User: The target is a CRM domain-containing protein from a Candidatus Bathyarchaeota archaeon.

Target sequence: MLKLWRTLPYSIKRQEKTVLTPKMKRRIKIALSTENPTVHIGKEGVTAQIIGEVAKQLEAREMIKAKILKTALHETEAKTIATTIAEQTEAELIDVRGHTFLLFKSKKKQ

Starting nanobody, numbered sequentially: DVQLQASGGGSVQAGGSLRLSCVASQNLSSSDLMGWYRQVPGSQRERVALISDDYLPYAGSVEGRFTISRDNAKNSIYLQMNNLKPEDSAVYYCRAFVDRSYWGQGTQVTVSS

A model of the two together, with the target as the first chain:
Amino acid sequence: MLKLWRTLPYSIKRQEKTVLTPKMKRRIKIALSTENPTVHIGKEGVTAQIIGEVAKQLEAREMIKAKILKTALHETEAKTIATTIAEQTEAELIDVRGHTFLLFKSKKKQ
Amino acid sequence: DVQLQASGGGSVQAGGSLRLSCVASQNLSSSDLMGWYRQVPGSQRERVALISDDYLPYAGSVEGRFTISRDNAKNSIYLQMNNLKPEDSAVYYCRAFVDRSYWGQGTQVTVSS
Repeated sequence: MLKLWRTLPYSIKRQEKTVLTPKMKRRIKIALSTENPTVHIGKEGVTAQIIGEVAKQLEAREMIKAKILKTALHETEAKTIATTIAEQTEAELIDVRGHTFLLFKSKKKQ
Repeated sequence: DVQLQASGGGSVQAGGSLRLSCVASQNLSSSDLMGWYRQVPGSQRERVALISDDYLPYAGSVEGRFTISRDNAKNSIYLQMNNLKPEDSAVYYCRAFVDRSYWGQGTQVTVSS
């Protein structure tokens, strides 16, 4: 198929399906509003084991809710933990509220 | 208030298929979130599949065996369940979110081994 562009603007290549609209994020928040967290981050913080578990759950369910236990917050803010996990699992961070956060990653074609 | 009526449940042997239907009592926007959840006694409701026109590429398929669909003209959503297993036995609830969550009363699915 012919390319729609001759050259991408200076540095930006448009990423397919990686940018969620505000409406899509709201729908994900609504979907997860009735669910309990399925991952708990404890005093060891962001470990390889946690990253693996989050990645596994995102592959199976595409969206999840995680909880950060008080012991994980001793030296690190909730947003920093949530952002780190989202980055390392290549997931979209949908919301951080209190000690919980929501992740989304589509791995399935429709 | 929106009323949701789920139907299509029943008893089936493992490997069989069922199609659940959920009809809303009022016209809903095609962009409203709808979906299916299931619950066994003593457990929390589990998300099975969600659908919205604006919500792509979400697919709530259970191991490729379930497919959600929507018929806007009939204010209905459906859940096609193939290759059913005993662990799929549960009460299946439909949900619609308009201004808040509305839930149907559920339809029982029982899969015999």

Expert: Every structure and outcome here comes from computation, with no affinity measured.

User: Do Tyr55Phe and Arg95Tyr improve binding? The binder's Tyr55 rests against target Arg27 and Ile28, while Arg95 hydrogen-bonds to target Ile30's backbone.

Expert: No, predicted binding is worse, and no reliable pose emerges. Tyrosine may be unable to replace arginine's backbone bond, though either substitution could be responsible.

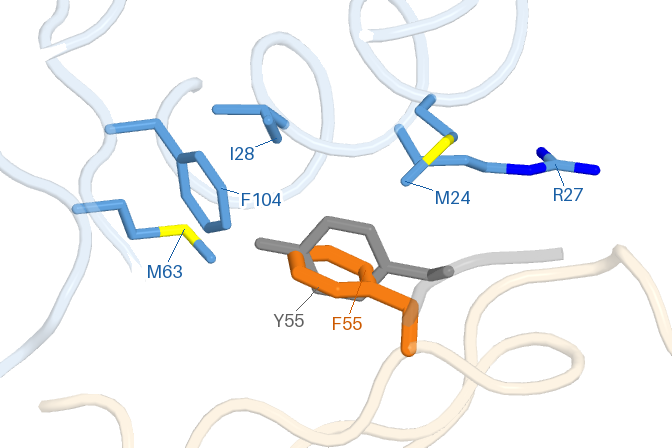
Tyr55Phe near target Arg27 and Ile28, with the old side chain gray, the new orange and target residues blue. Here and below, any dashes link polar atoms that lie close in one sampled model; some don't hold up in repeat predictions, and the text doesn't count them.

User: Are Leu33Ile and Tyr55Val worth it? Binder Leu33, in CDR1, lies against target Ile30 and Ala31; Tyr55 is in CDR2.

Expert: Probably not; binding is predicted to fall, with placement uncertain. Both newcomers branch near the backbone and may lack the necessary reach.

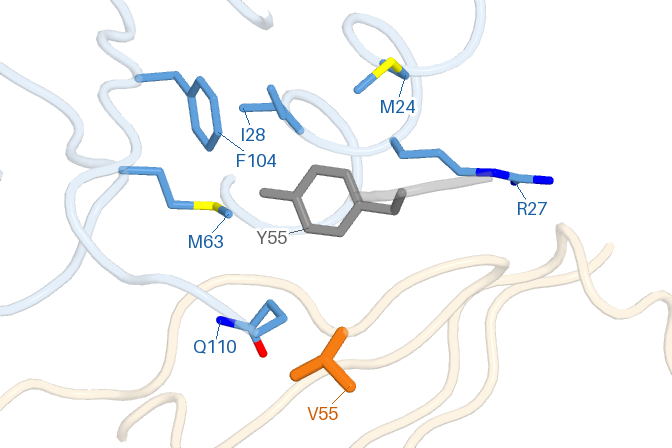
Tyr55Val overlaid near target Met24, Arg27 and Ile28.

User: Do Leu56Glu and Pro57Ala reduce affinity? Binder Leu56 has no consistent contact, and Pro57 meets target Phe104.

Expert: Yes, predicted affinity decreases. The pose is unresolved, but added charge or a looser CDR2 could contribute.

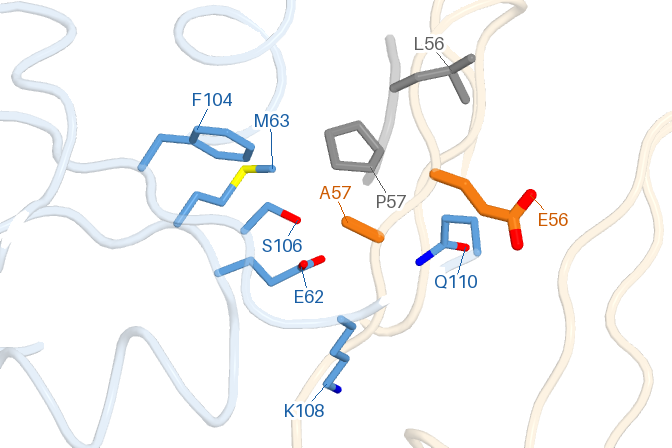
Leu56Glu and Pro57Ala overlaid near target Glu62 and Phe104.

User: Would Tyr55Val with Pro57Gln, replacing those same CDR2 contacts, compromise the hold?

Expert: Yes, the modelled hold weakens and no dependable pose forms. Removing both rings plausibly sacrifices packing surface and rigidity.

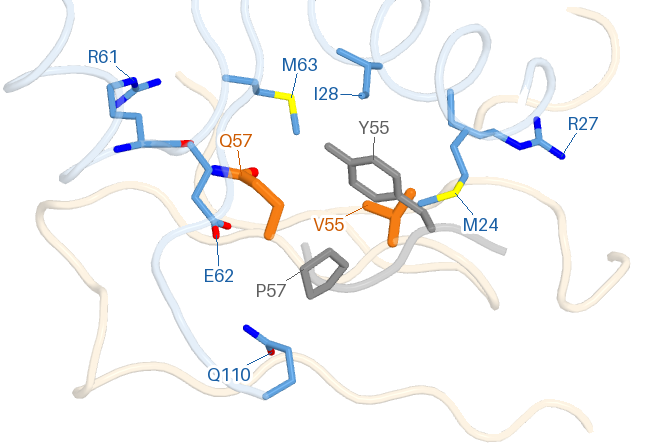
Tyr55Val and Pro57Gln overlaid near target Arg27 and Met63.

User: Would Asp54Leu and Leu56Phe strengthen the grip? Binder Asp54 forms a salt bridge with target Lys23.

Expert: No, the predicted grip weakens, without a clear pose. Leucine cannot pair with lysine's charge, which may matter on this basic helix.

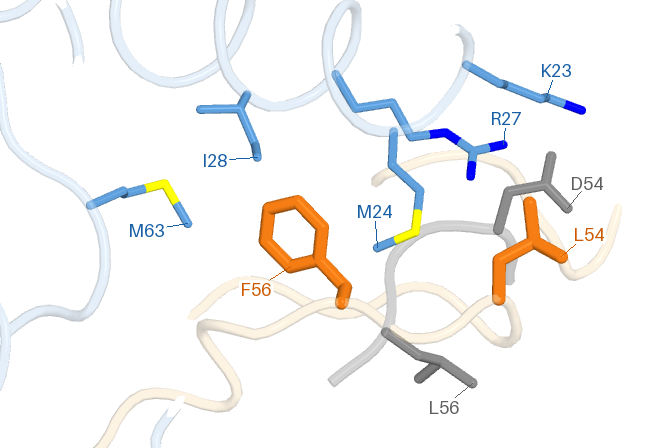
Asp54Leu and Leu56Phe near target Lys23 and Arg27.

User: Do Leu56Ala and Ser101Asp improve binding? Neither original residue steadily touches the target.

Expert: Yes, greatly, by prediction, and this candidate becomes the running best. Ala56 still makes no lasting contact, and Asp101 only grazes target Ser33 and Thr34. However, the pose shifts: binder Ser52 meets target Arg27, and Asp53 forms salt bridges with target Lys23 and Arg27. The benefit therefore looks indirect.

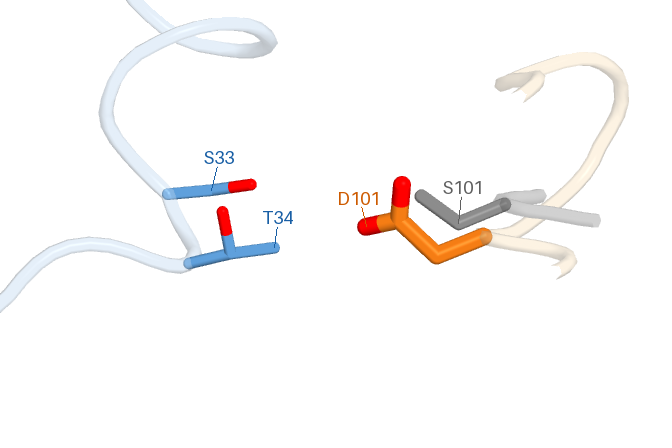
Ser101Asp beside target Ser33 and Thr34.

User: Is it worth adding Ser52Ile and Pro57Ser? Binder Ser52 hydrogen-bonds to target Arg27, and Pro57 now skims target Glu62 and Met63.

Expert: Probably not; a drop in binding is expected. Ile52 packs against target Met24 and Arg27, and Ser57 hydrogen-bonds to target Glu62. But the binder moves, separating its Leu33 from target Ile30 and its Arg47 from target Arg61's backbone and Met63's side chain. Those losses may outweigh the gains.

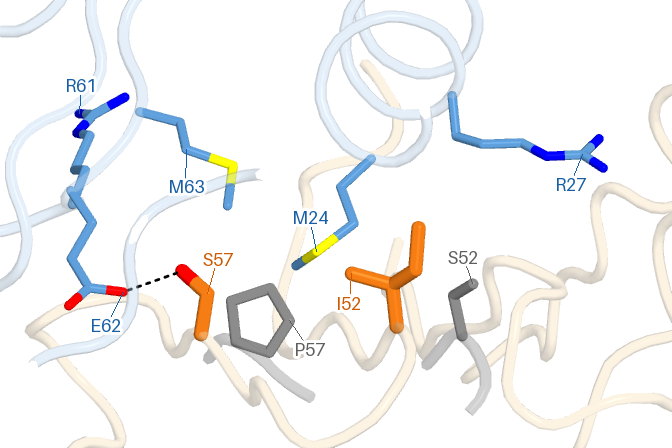
Ser52Ile and Pro57Ser near target Met24, Arg27 and Glu62.

User: Do Leu33Ala and Asp101Arg reduce affinity? Binder Leu33 covers target Ile30 and Ala31, while Asp101 brushes target Ser33 and Thr34.

Expert: Yes, computed affinity drops sharply, leaving no credible pose. Alanine probably exposes that hydrophobic patch, and arginine may suit a lysine-rich target poorly.

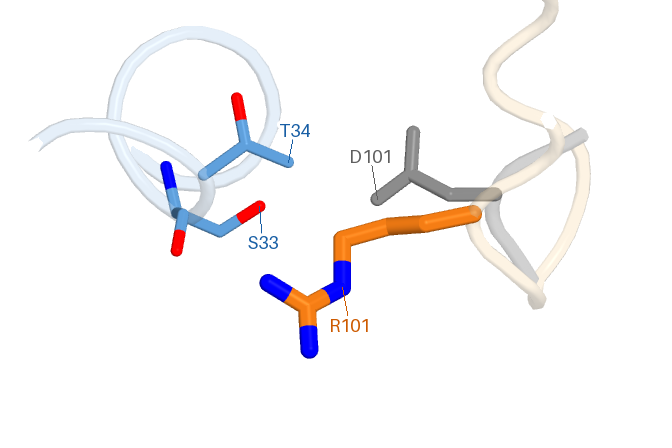
Asp101Arg overlaid near target Ser33 and Thr34.

User: Would Ser52Leu and Asp101Ser compromise the hold? They replace the bond to target Arg27 and the light touch on target Ser33 and Thr34.

Expert: Yes, severely, in the prediction, and the pose is uncertain. Asp101 may matter more than its contacts suggest, or leucine may fit badly.

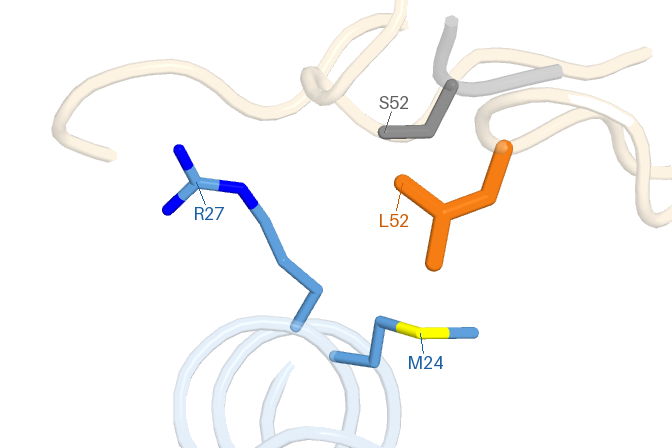
Ser52Leu near target Met24 and Arg27.

User: Would Arg95Leu and Phe97Val in CDR3 strengthen the grip? Arg95 now hydrogen-bonds to target Ser33 and the backbone of Ile30 and Ala31; Phe97 leans on target Ile30.

Expert: No, the modelled grip is far weaker, with no settled pose. Leucine's side chain cannot donate those bonds, and valine offers less surface, so both could hurt.

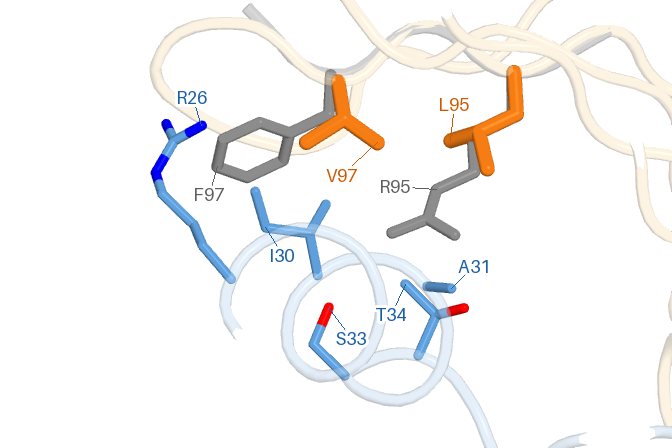
Arg95Leu and Phe97Val overlaid near target Ile30, Ala31 and Ser33.

User: Do Leu50Phe and Tyr55Asn improve binding? Binder Leu50 touches target Ala31. Tyr55 lies against target Met24, Arg27 and Met63 and hydrogen-bonds to Glu62.

Expert: No, predicted binding is much worse, and placement is unreliable. Asparagine probably cannot fill the space of the tyrosine ring.

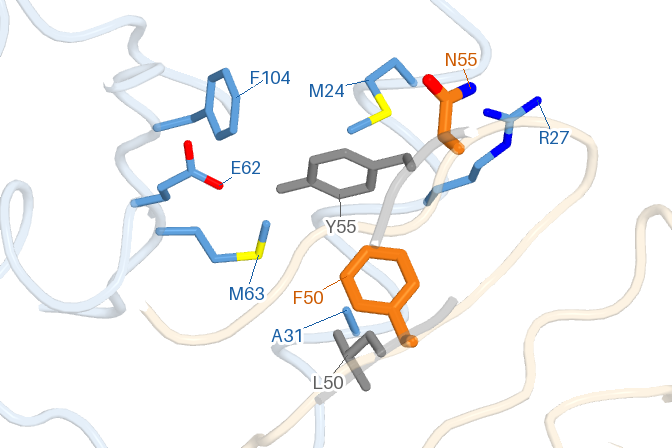
Leu50Phe and Tyr55Asn near target Ala31, Glu62 and Met63.

User: Is Leu50Phe worth pairing with Ser52Tyr, at the binder's contacts with target Ala31 and Arg27?

Expert: Probably not; a steep fall in binding is predicted, without a trustworthy pose. Two new rings may crowd the target's helix.

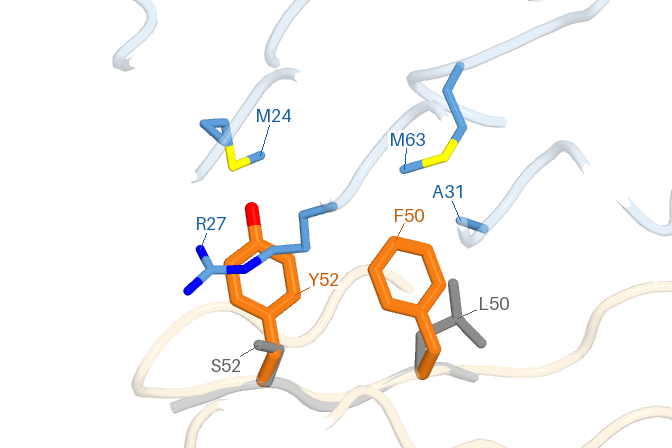
Leu50Phe and Ser52Tyr overlaid near target Arg27 and Ala31.

User: Do Arg95Pro and Phe97Leu, both replacing contacts with target Ile30, reduce affinity?

Expert: Yes, expected affinity plunges and no clear pose remains. Proline donates no hydrogen bonds and may distort the base of CDR3.

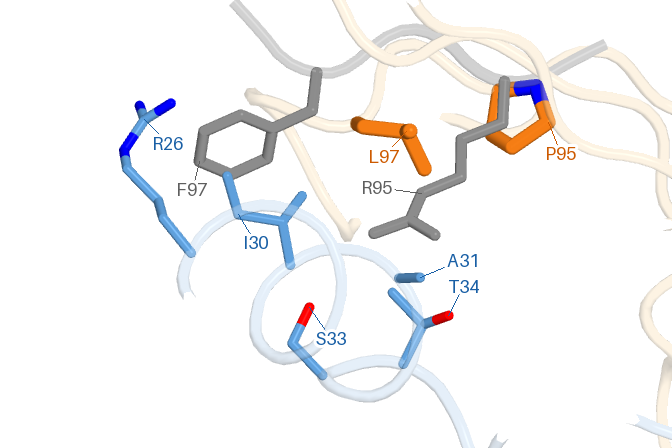
Arg95Pro and Phe97Leu overlaid near target Ile30 and Ala31.

User: Would Leu33Trp and Asp53His compromise the hold? Leu33 covers target Ile30 and Ala31, and Asp53 pairs with target Lys23 and Arg27.

Expert: Yes, the predicted hold is far looser. Trp33 keeps the packing and bonds to target Arg27's backbone, but His53 only brushes that arginine, and binder Ser52 and Tyr55 stop packing against it. The missing salt bridges are a likely cost.

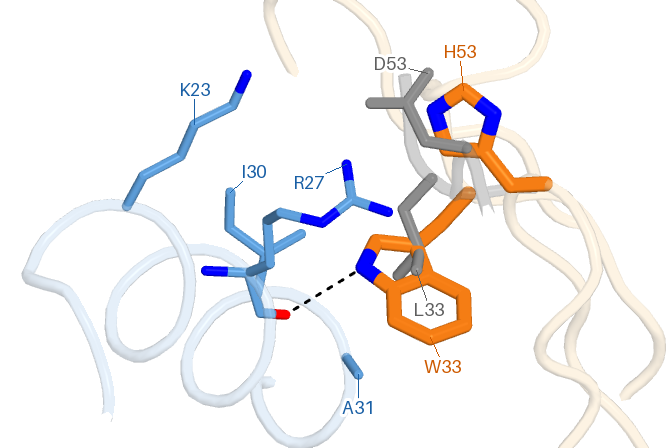
Leu33Trp and Asp53His near target Lys23, Arg27, Ile30 and Ala31.

User: Would Tyr55Phe and Arg95Tyr strengthen the running best's grip? Here the originals bond to target Glu62 and the Ile30–Ala31 backbone, respectively.

Expert: No, the computed grip weakens greatly. Phe55 packs against target Met24, Arg27, Ile28 and Phe104 but lacks the hydroxyl for Glu62. Tyr95 merely grazes target Ile30 and Thr34, and binder Asp53 loses its bridge to target Arg27. Packing apparently cannot replace these polar links.

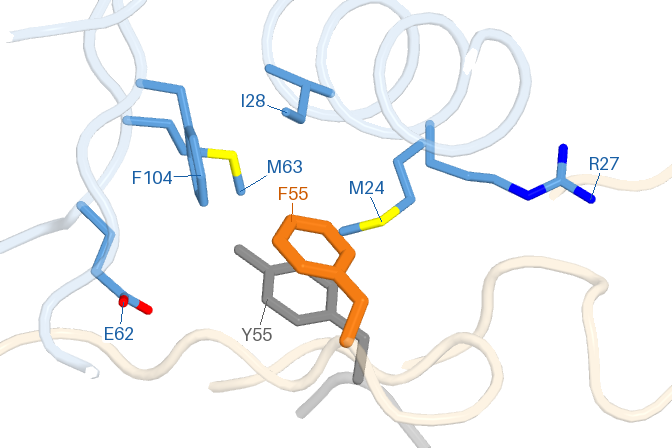
Tyr55Phe near target Met24, Arg27, Glu62 and Phe104.

User: Do Leu50Asp and Phe97Leu improve binding? The originals rest on target Ala31 and Ile30, respectively.

Expert: No, modelled binding is far poorer, with the pose undetermined. Burying aspartate against a nonpolar patch is probably costly.

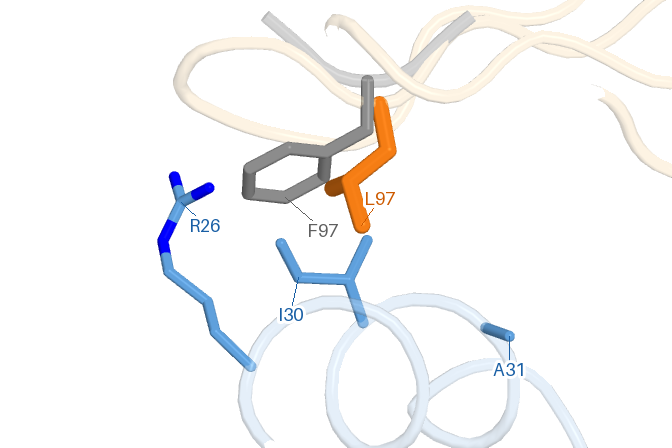
Phe97Leu overlaid near target Ile30 and Ala31.

User: Are Arg95Gln and Phe97Tyr worthwhile at the CDR3 contacts around target Ile30?

Expert: Probably not; a large loss of binding is predicted, and no firm pose appears. Glutamine can donate hydrogen bonds but may need arginine's reach and charge. The tyrosine's effect cannot be separated.

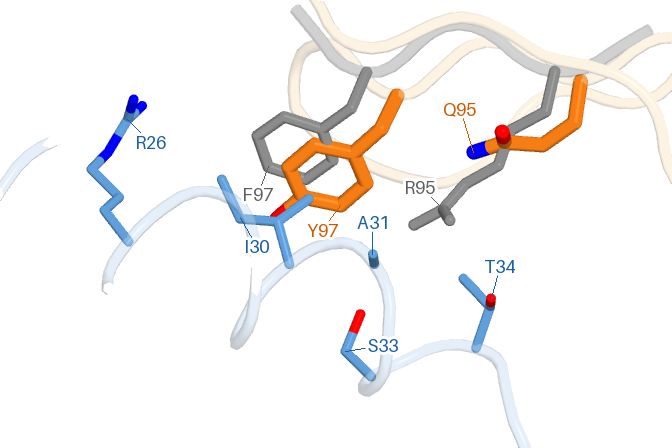
Arg95Gln and Phe97Tyr near target Ile30, Ala31 and Ser33.

User: Do Asp32Tyr and Ser52Ile reduce affinity? Binder Asp32 has no stable contact, while Ser52 bonds to target Arg27.

Expert: No, predicted affinity increases, making this the running best. Tyr32 packs against target Arg27, and Ile52 against Arg27 and Met63. Binder Tyr55 trades target Met24 and Arg27 for Phe104, and Asp53 releases target Lys23. Enclosing the arginine's long aliphatic stem may compensate. Ile52 also appeared in a losing candidate, so its value seems to depend on its partners.

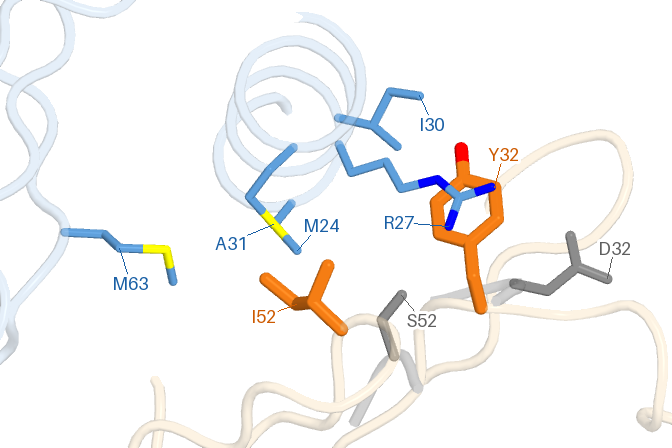
Asp32Tyr and Ser52Ile near target Arg27 and Met63.

User: Would Leu28Ile and Pro57Ser compromise the hold? Binder Leu28 lacks a regular contact, and Pro57 just reaches target Met63.

Expert: Unlikely; the hold is predicted to tighten, and both substitutions are kept. Binder Ile28 still has no steady contact, but Ser57 hydrogen-bonds to target Glu62. Binder Tyr32, Leu50 and Ile52 gain packing on target Ile30, Met63 and Ile28, respectively. Ile52 and Ser57 fared worse together earlier, so Tyr32 or the binder's Ile28 may help them fit.

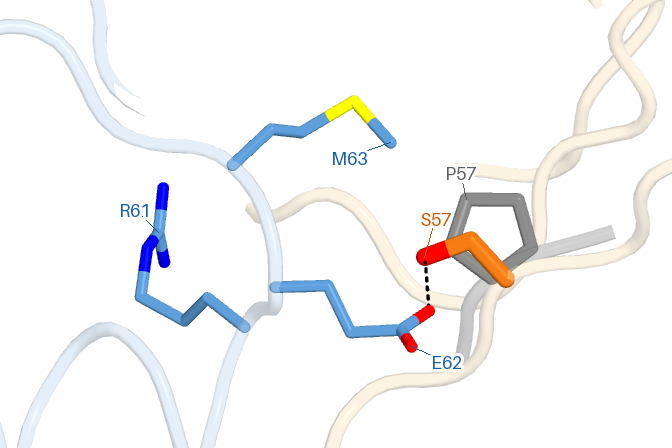
Pro57Ser near target Arg61, Glu62 and Met63.

User: Which design is best overall?

Expert: That last candidate, with a confidently modelled interface and far better predicted binding than the start. It carries Leu28Ile, Asp32Tyr, Ser52Ile, Leu56Ala, Pro57Ser and Ser101Asp.

Final sequence: DVQLQASGGGSVQAGGSLRLSCVASQNISSSYLMGWYRQVPGSQRERVALIIDDYASYAGSVEGRFTISRDNAKNSIYLQMNNLKPEDSAVYYCRAFVDRDYWGQGTQVTVSS

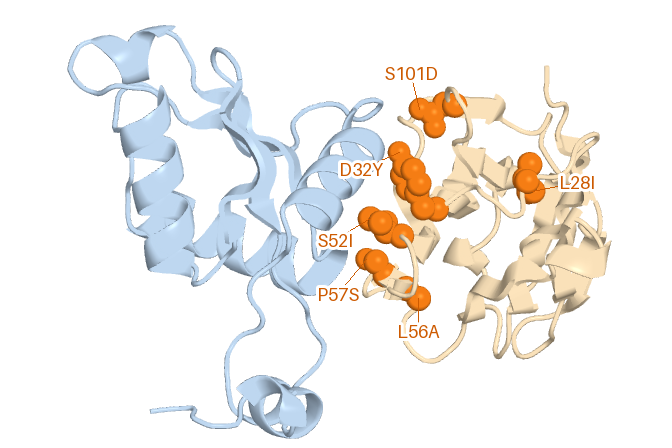
The final complex, with the target pale blue, the binder pale orange and changed side chains as orange spheres.

User: What does this target want from a binder?

Expert: The predictions favor hydrophobic cover for the target's Met24–Ala31 stretch and Met63, supplied by binder Tyr32, Leu33, Leu50, Ile52 and Phe97. Tyr55 offers both a ring for target Met24 and Phe104 and hydrogen bonds to target Glu62 and Ser106.

Polar partners surround that packing. Binder Arg95 bonds to the target's Ile30–Ala31 backbone, Asp53 pairs with target Arg27, and Ser57 bonds to target Glu62. In the framework, binder Arg47 engages target Glu35 and the Arg61 and Met63 backbone, Gln44 meets target Asn36, and Glu63 pairs with target Lys107, though no candidate varies these three.

The predictions also favor keeping binder Ala56 with Asp101. They discourage replacing Arg95, Tyr55 or Leu33, removing the aspartates at 53 and 54, shrinking Phe97, or putting a ring or charge at 50. Because every candidate changes two residues, each single-position preference remains an inference.